Q: The target is a PepSY domain-containing protein from Pseudomonas: MKLMPALFAAVALTAAAGVAHADIGPDEVIRLYKSGTVGDFEQFNKQALAAHPGFTIHDTELDKTVTGQLVYQIELKGPNRAEWNYDVDAKTGKVVRNAEDH

The starting design is an antibody Fv: VH: EVQLLESGGGLVQPGGSLRLSCAASGFTLDDYYMSWVRQAPGKGLEWVSSIRDYSGNTYYADSVKGRFTISRDNSKNTLYLQMNSLRAEDTAVYYCARFDIDMSEDGTSENVWGQGTTVTVSS VL: QAVLTQPASLSASPGASASLTCTLRRGIIILLAQTYWYQQKPGSPPQYLLRYFSSFNKQQGSGVPSRFSGSKDASANAGILLISGLQSEDEADYYCMIYHRRIFVFGGGTKLTVL

Modelled complex:
Amino acid sequence: MKLMPALFAAVALTAAAGVAHADIGPDEVIRLYKSGTVGDFEQFNKQALAAHPGFTIHDTELDKTVTGQLVYQIELKGPNRAEWNYDVDAKTGKVVRNAEDH
Amino acid sequence: EVQLLESGGGLVQPGGSLRLSCAASGFTLDDYYMSWVRQAPGKGLEWVSSIRDYSGNTYYADSVKGRFTISRDNSKNTLYLQMNSLRAEDTAVYYCARFDIDMSEDGTSENVWGQGTTVTVSS
Amino acid sequence: QAVLTQPASLSASPGASASLTCTLRRGIIILLAQTYWYQQKPGSPPQYLLRYFSSFNKQQGSGVPSRFSGSKDASANAGILLISGLQSEDEADYYCMIYHRRIFVFGGGTKLTVL
């Protein structure tokens, strides 16, 4: 018997602090990438597409939260005009947001 | 087969208005990001505005925000650019463009440009 | 807002290769951006050449010869258009473009002369 996975929307939230971010300069992101501190963005893209069959990626971004977590953000667009945000921890690939965008 | 055809360009005085049209054929305009891009004489390409597939959300370059309005009429498969409060620096060839922003391996649509329509803003 | 810089001009001989750079000065890093390349000849609209995100995620435009290829130089934060086996018809203006946060940004263009 196979149920659809019940994603807990675990929410977090948002926001916490409201989405306050610390900008990461391009030189720091390049250094983190070259050192292997952040994971492979291509693998994260494949992870997002596997979780959302039939969707395409329309935008990506790397941000840092107020607590210093690096988050790779992927915007997905699907059939029937569905739009989703799929965010992962940039070091581990752990999903931190997987939610439809309105 | 896939074609974009701009019209509505012309000579106008500063402070004047023009409405550009872009007739799309060979595809459904509502399924794609549609954009206006301009090129001043002897200069490079400058993005002006886009309207998003389906949702119809609109986006503008800072240089035109508040003066230009992008819109579409899906029943006519036509994109528009209403240009108000025109300035001499708005003088350019205006291109209608379909940009596919798909970043996945399965993206297949190509970017397409129209032939352009010329806007001249002169006293 | 992102800013893309291209050299204004470049010359190369027939049969040689030209490497056209598109440097992202601010906004995001090139590794996260899909880059698009266009060719424009005098009196004509731009023509789509190719897009490049990575060696595994790219698209050649229909009818565009395989001697046109895209790549990135991460340390320079730049996209690259390589044109090998240059022919006289490759003389044109070349523009790069990225999409980021709902807007498009063009480079200033490179005029390629084939001598």

How does it sit on the target?

A: All structures and binding effects here are model predictions, not experimental findings. Numbering is sequential along each chain; binder residues carry VH or VL, and unprefixed residues belong to the target.

VH Met103 pairs its backbone with that of Ile57, on a target strand. VL Ile29, VL Leu31 and VL Leu32 cover a hydrophobic patch that includes the helical residues Val29, Tyr33 and Phe41. Salt bridges tie the binder to Glu61, Glu75, Lys77, Arg81 and Glu83. This design is the parent sequence until a mutant improves on it and takes its place.

Q: What happens with VH Y33L and VL N57Y?

A: The prediction is essentially unchanged, so the parent sequence stays. In CDR-L2, VL Tyr57 reaches Leu49, whereas the asparagine has no steady partner. VH position 33, in CDR-H1, has none with either side chain. Elsewhere, VH Arg52 loses its salt bridge to Glu75, perhaps offsetting the new packing.

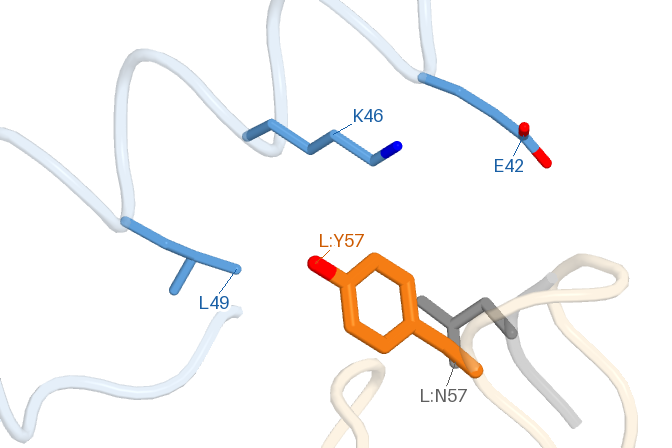
VL N57Y near Glu42, Lys46 and Leu49, with the old side chain gray, the new one orange and target residues blue. The close-ups each come from a single predicted structure, whose polar contacts are dashed; the text counts only contacts that most of the models share.

Q: And VL L31M with VL L32E, in CDR-L1?

A: That is a predicted loss. In the parent sequence, VL Leu31 rests on Tyr33, while VL Leu32 sits among Phe41, Glu61, Leu62 and Tyr72. The mutant cannot be placed reliably, so its contacts are unknown, but a carboxylate plausibly suits this greasy, partly acidic site poorly.

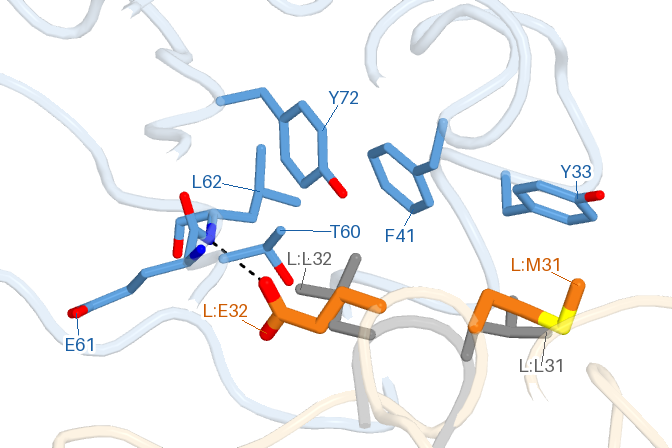
VL L32E and VL L31M with Tyr33, Phe41, Glu61, Leu62 and Tyr72.

Q: What about VH D102S with VL R102K?

A: The calculation has no clear preference. In CDR-H3, VH Ser102 keeps the aspartate's contact with Thr56 and adds hydrogen bonds to Thr56 and His58, without evident benefit. In CDR-L3, lysine preserves the positive charge and the salt bridge to Glu75.

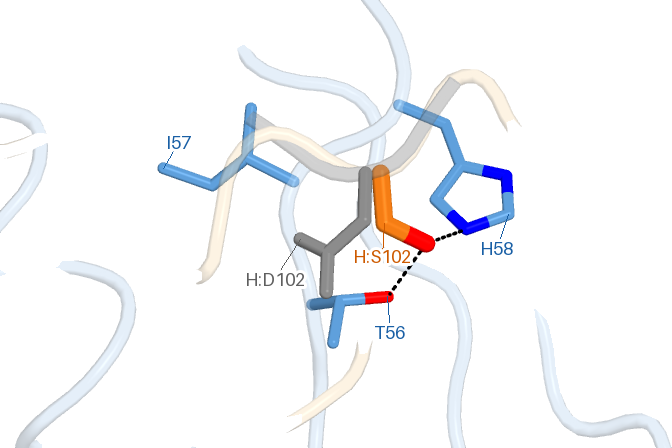
VH D102S beside Thr56, Ile57 and His58.

Q: How do VH I101T and VL I29F fare?

A: They give a predicted gain, and both enter the parent sequence. In CDR-H3, VH Thr101 hydrogen-bonds to His58, which isoleucine only leans against. In CDR-L1, VL Ile29 touches Pro26 and Val29, whereas the larger phenylalanine spreads across Val29, Ile30, Tyr33 and Phe41. Either the polar match or the broader hydrophobic cover could be responsible.

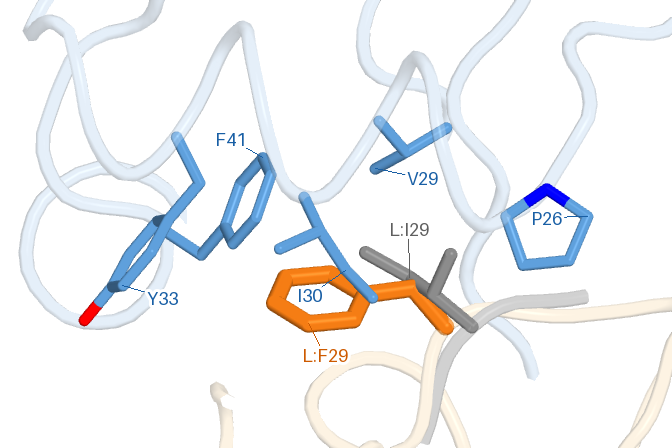
VL I29F among Pro26, Val29, Ile30, Tyr33 and Phe41.

Q: What do VL F29L and VL S54F do?

A: They come out about level with the parent sequence. VL Leu29 holds Val29 and Ile30 but falls short of Tyr33 and Phe41. In CDR-L2, VL Phe54 replaces serine's hydrogen bond to Glu42 with packing. The contacts do not show why these losses cost so little.

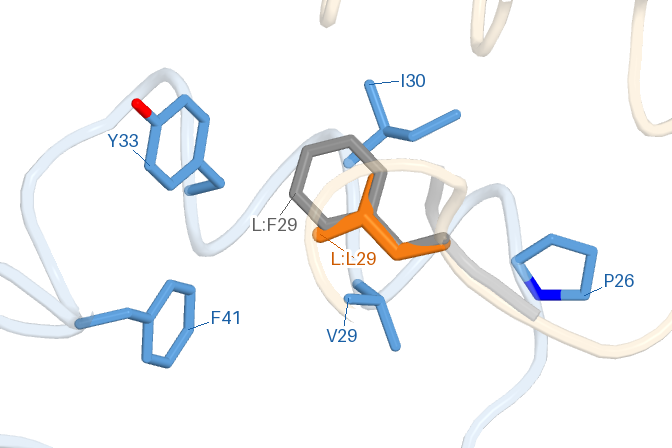
VL F29L with Val29, Ile30, Tyr33 and Phe41.

Q: And VL Y99F with VL R102G, in CDR-L3?

A: The calculation disfavors them. VL Phe99 settles against His58, which tyrosine only grazes, but glycine gives up the salt bridges that VL Arg102 now makes to Asp59 and Glu75. Glycine may also loosen the loop, or the missing tyrosine hydroxyl may matter; the pair cannot separate these effects.

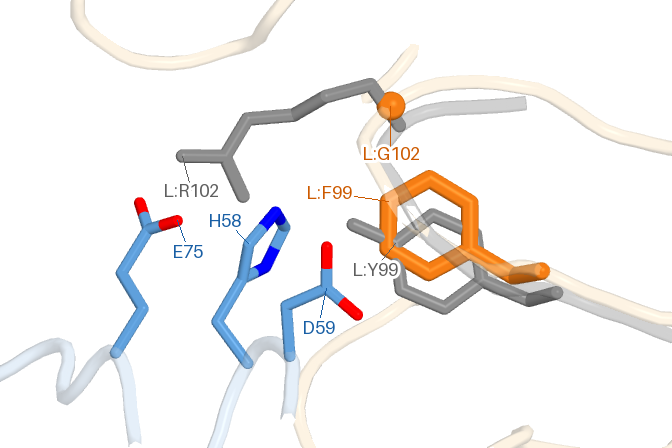
VL R102G and VL Y99F near His58, Asp59 and Glu75.

Q: What about VH Y33T with VL N57L?

A: This mutant is predicted to stabilize the complex and becomes the parent sequence. VL Leu57 exchanges the asparagine's current hydrogen bond to Glu42 for glancing contacts with Asn45, Leu49 and Ile57. VH position 33 still lacks a steady partner. The benefit may be indirect, since VL Leu31 gains packing against Phe41, and VL Phe53 against Thr60.

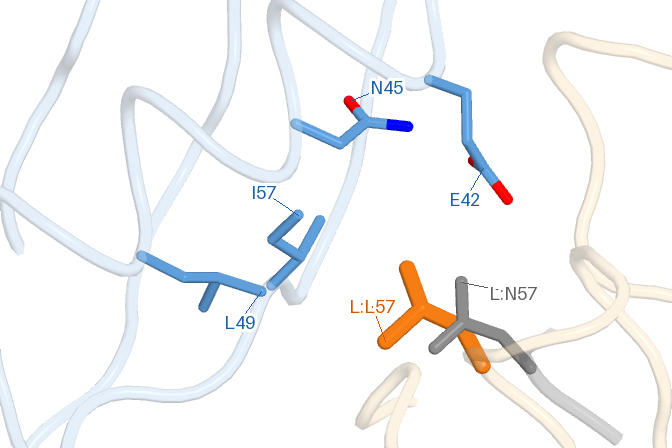
VL N57L near Glu42, Asn45, Leu49 and Ile57.

Q: How do VL G27S and VL F29H compare, in CDR-L1?

A: There is little predicted difference. VL position 27 skims Pro26 either way. VL His29 lies on Pro26, Val29 and Ile30, leaving Tyr33 and Phe41, while VL Phe56 gains a backbone hydrogen bond to Glu42. A more polar ring seems tolerable in this combination.

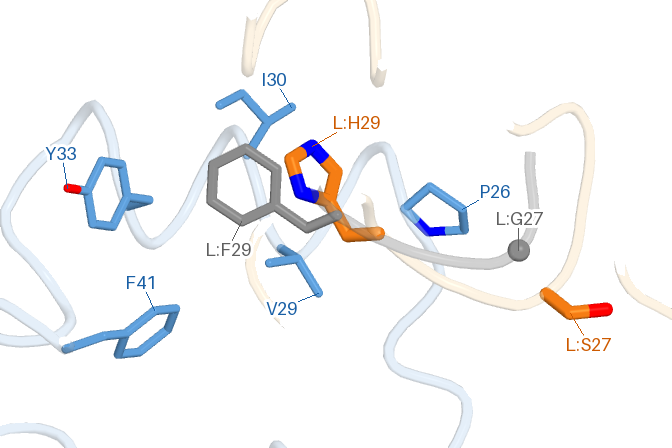
VL F29H and VL G27S with Pro26, Val29, Ile30, Tyr33 and Phe41.

Q: What follows from VL F29R and VL H100R?

A: A large predicted loss. VL Arg29 abandons Ile30, Tyr33 and Phe41, keeps Val29 and hydrogen-bonds to the Ile24 backbone. In CDR-L3, VL Arg100 trades histidine's hydrogen bond to the Thr60 backbone for a salt bridge with Glu61. The binder shifts on the target, suggesting that one or both long, charged side chains fit the original arrangement poorly.

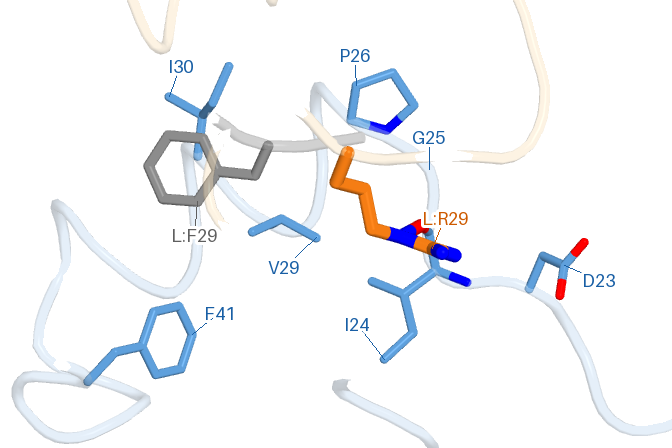
VL F29R with Ile24, Pro26, Val29, Ile30 and Phe41.

Q: And VH Y54Q with VL R101D?

A: They are predicted to destabilize the complex. In CDR-H2, glutamine lies against Arg81 much as tyrosine does. In CDR-L3, VL Asp101 retains the backbone hydrogen bond to Asp59 but forfeits arginine's salt bridges to Asp23 and Glu61. Its negative charge sits near all these acids, making repulsion a likely cause.

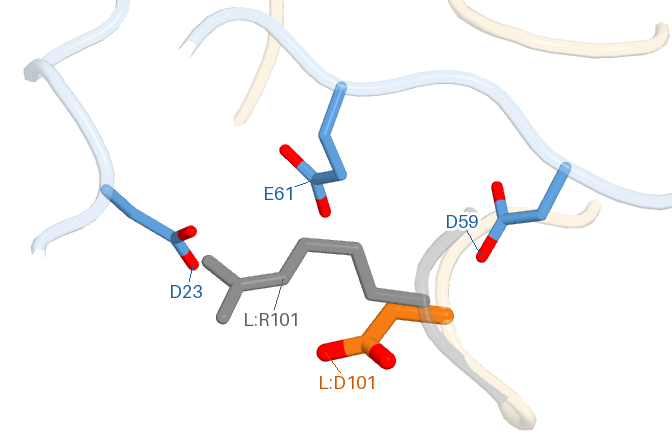
VL R101D beside Asp23, Asp59 and Glu61.

Q: What about VL I28W and VL F56W?

A: The pair is disfavored by the calculation. In CDR-L1, VL Trp28 brushes Pro26, as isoleucine does, and only just reaches Ile30. In CDR-L2, VL Trp56 covers the same Glu42, Lys46 and Leu49 as phenylalanine. Meanwhile, VL Phe29 and VL Leu31 lose Phe41, so the added bulk may disturb neighboring packing.

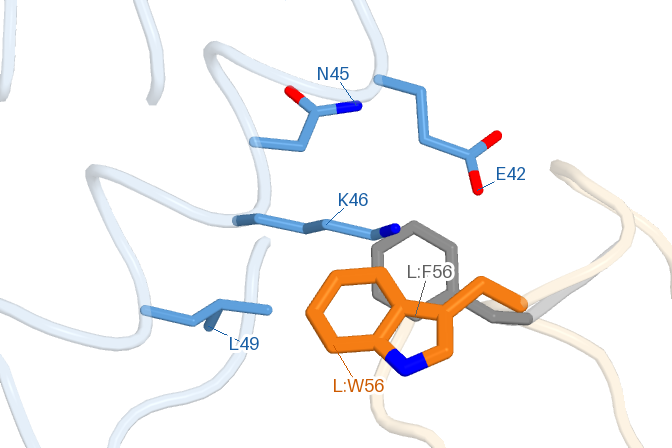
VL F56W with Glu42, Asn45, Lys46 and Leu49.

Q: How does VL F29I fare with VL I103R?

A: The predicted loss is large. VL Ile29 retains only Val29 from the patch that phenylalanine covers. VL position 103, in CDR-L3, has no steady target contact before or after, yet nearby VL Arg101 loses its backbone hydrogen bond to Asp59. The new arginine might unsettle that loop.

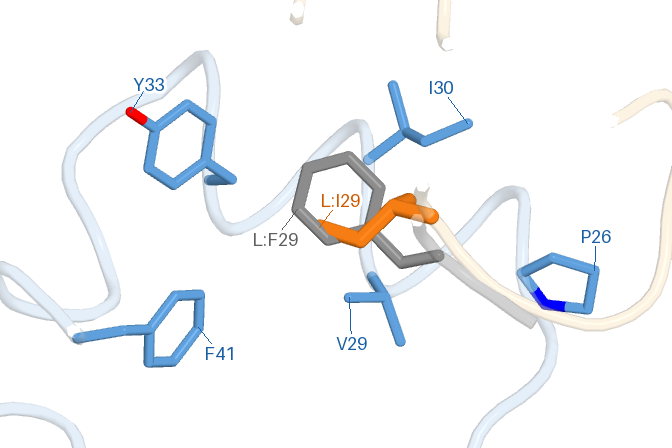
VL F29I with Val29, Ile30, Tyr33 and Phe41.

Q: And VH D102A with VL R102N?

A: The calculation favors this mutant, making it the parent sequence. VH Ala102 makes a backbone hydrogen bond to His58, whereas the aspartate by now bonds to Thr56 and His58 and pairs with Lys77. VL Asn102 merely grazes Asp59, dropping the salt bridges to Asp59 and Glu75. VH Met103 adds packing against His58, but the contacts do not readily explain the gain. Possibly the removed charges cost more to strip of water than their pairings repay.

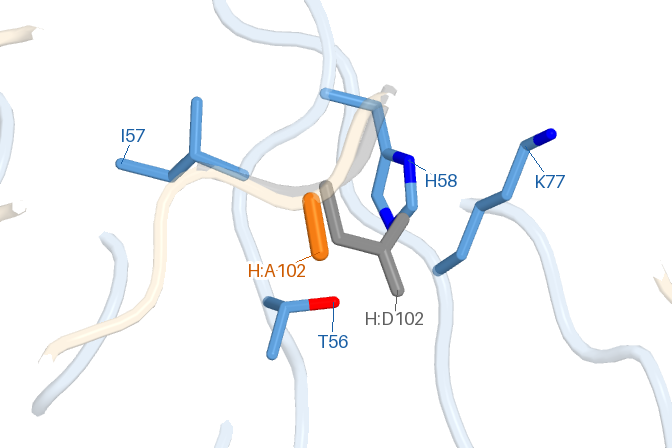
VH D102A near Thr56, His58 and Lys77.

Q: What do VH A102F and VL R101N give?

A: They give a predicted loss. VH Phe102 replaces alanine's backbone hydrogen bond with packing against Thr56, His58 and Lys77. VL Asn101 keeps the backbone bond to Asp59 but lacks the salt bridges to Asp23 and Glu61. Taken with VL R101D, this suggests that positive charge is useful there.

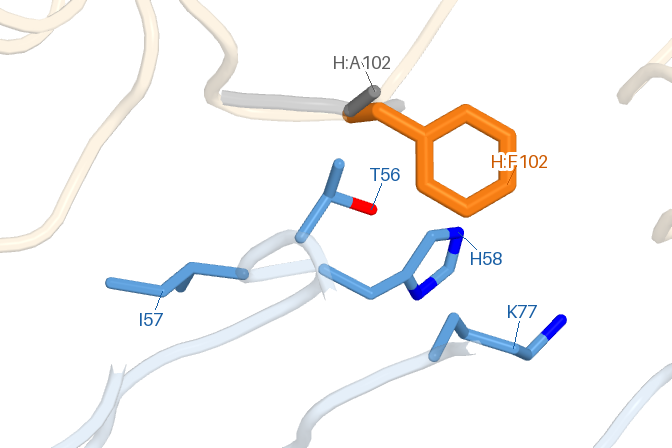
VH A102F near Thr56, His58 and Lys77.

Q: What about VH A102N with VL L31V?

A: The computed effect is roughly neutral. VH Asn102 hydrogen-bonds to Thr56 in place of alanine's bond to His58, and VL Val31 keeps Tyr33 while adding Phe41. VH Met103 loses contact with Asp59, so these exchanges may balance out.

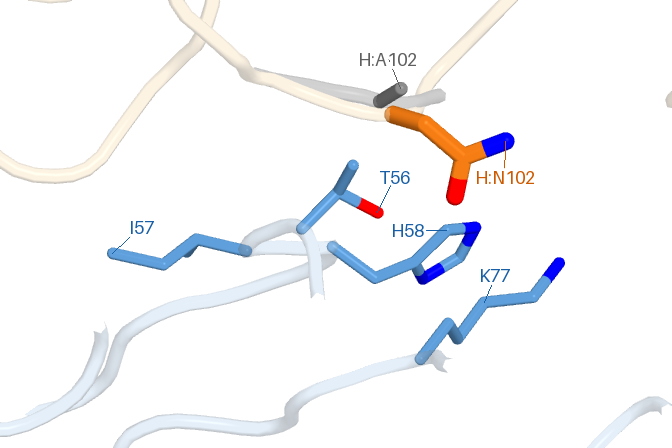
VH A102N beside Thr56, Ile57 and His58.

Q: And VH T101V with VH M103W, in CDR-H3?

A: This combination is predicted to destabilize the complex. Valine resembles threonine in shape but has no hydroxyl, and the hydrogen bond to His58 disappears. VH Trp103 preserves the backbone pairing and packing with Ile57, but not methionine's contacts with His58 and Asp59. Either edit could spoil the fit along this strand.

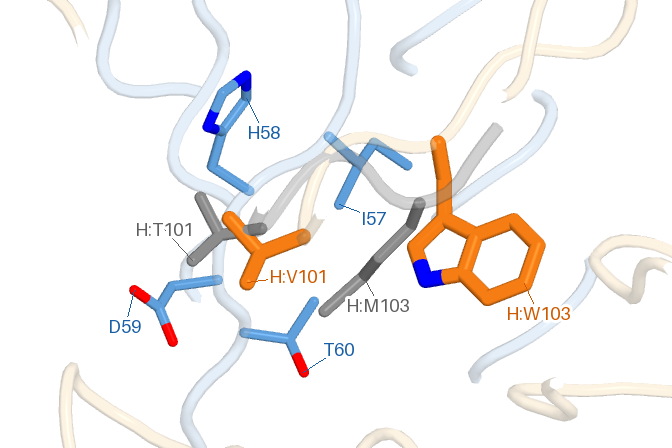
VH M103W and VH T101V along Ile57, His58, Asp59 and Thr60.

Q: How do VL L32H and VL Y99E fare?

A: They are disfavored by the calculation. VL His32 still meets Phe41 and Tyr72 but lacks leucine's backbone hydrogen bond to Thr60. VL Glu99 loses tyrosine's light touch on His58 and Asp59, and an acid may be unwelcome near that aspartate. The bond from VH Thr101 to His58 and the salt bridges to Arg81 also vanish.

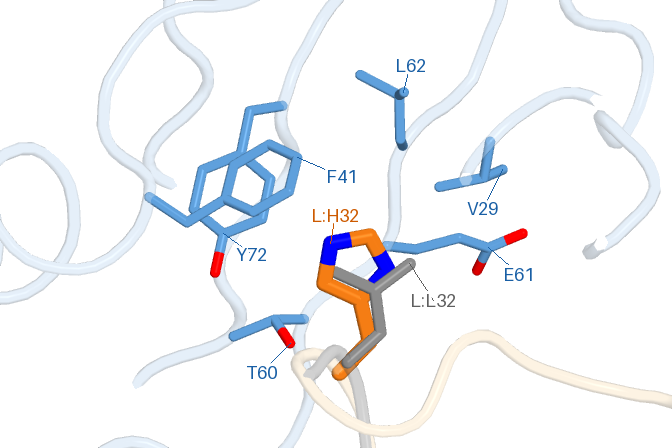
VL L32H with Phe41, Thr60 and Tyr72.

Q: What happens with VH T101I and VL F29I?

A: Restoring these starting residues brings a predicted loss. VH Ile101 rests on His58 without a hydrogen bond, and VL Ile29 retreats to Pro26 and Val29, leaving Ile30, Tyr33 and Phe41. This agrees with the earlier gain from the opposite edits, again without separating them.

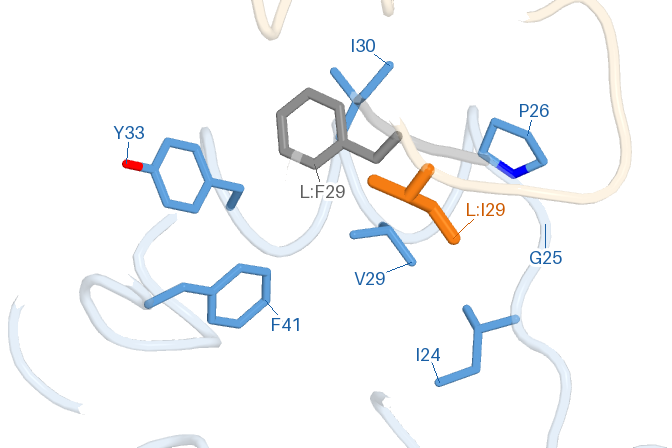
VL F29I among Pro26, Val29, Ile30, Tyr33 and Phe41.

Q: Which design ranks highest overall?

A: The one carrying VH Y33T, I101T and D102A with VL I29F, N57L and R102N. It shows a large predicted gain over the start, with a confidently modelled interface.

Its sequence is: VH: EVQLLESGGGLVQPGGSLRLSCAASGFTLDDYTMSWVRQAPGKGLEWVSSIRDYSGNTYYADSVKGRFTISRDNSKNTLYLQMNSLRAEDTAVYYCARFDTAMSEDGTSENVWGQGTTVTVSS VL: QAVLTQPASLSASPGASASLTCTLRRGIFILLAQTYWYQQKPGSPPQYLLRYFSSFLKQQGSGVPSRFSGSKDASANAGILLISGLQSEDEADYYCMIYHRNIFVFGGGTKLTVL

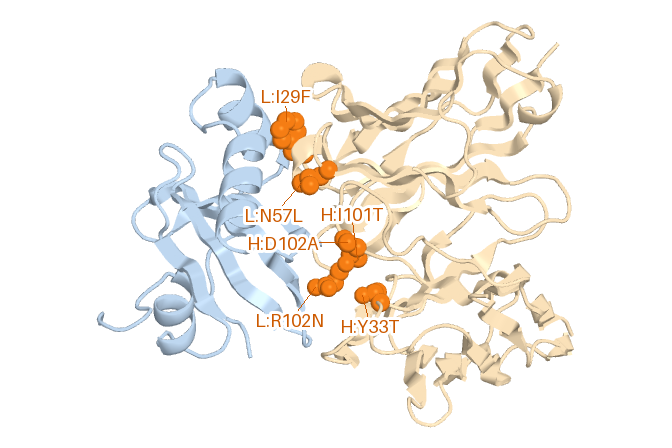
The whole final complex, with the target pale blue, the binder pale orange and side chains that differ from the start as orange spheres.

Q: What does this target want from a binder?

A: Because the edits come in pairs, preferences at single positions are inferences. On the patch around Val29, Ile30, Tyr33 and Phe41, the predictions favor hydrophobic cover from VL Phe29, VL Leu32 and leucine or valine at VL position 31. Leucine and histidine appear tolerable at VL position 29, while mutants with isoleucine or arginine there fare worse. VL Phe56 and VL Leu57 cover the helix from Glu42 to Leu49.

Along the strand from Ile57 to Thr60, the predictions favor backbone hydrogen bonds, a small hydroxyl-bearing residue at VH position 101 for His58, and flexible VH Met103. Modest, uncharged side chains suffice at position 102 of both chains. Charge appears useful where VL Arg101 meets Asp23 and Glu61, and the best design retains VH salt bridges to Glu75, Lys77, Arg81 and Glu83.

The predictions argue against acids at VL positions 32, 99 and 101, extra arginines at VL positions 100 and 103, and tryptophans that add bulk without adding close packing.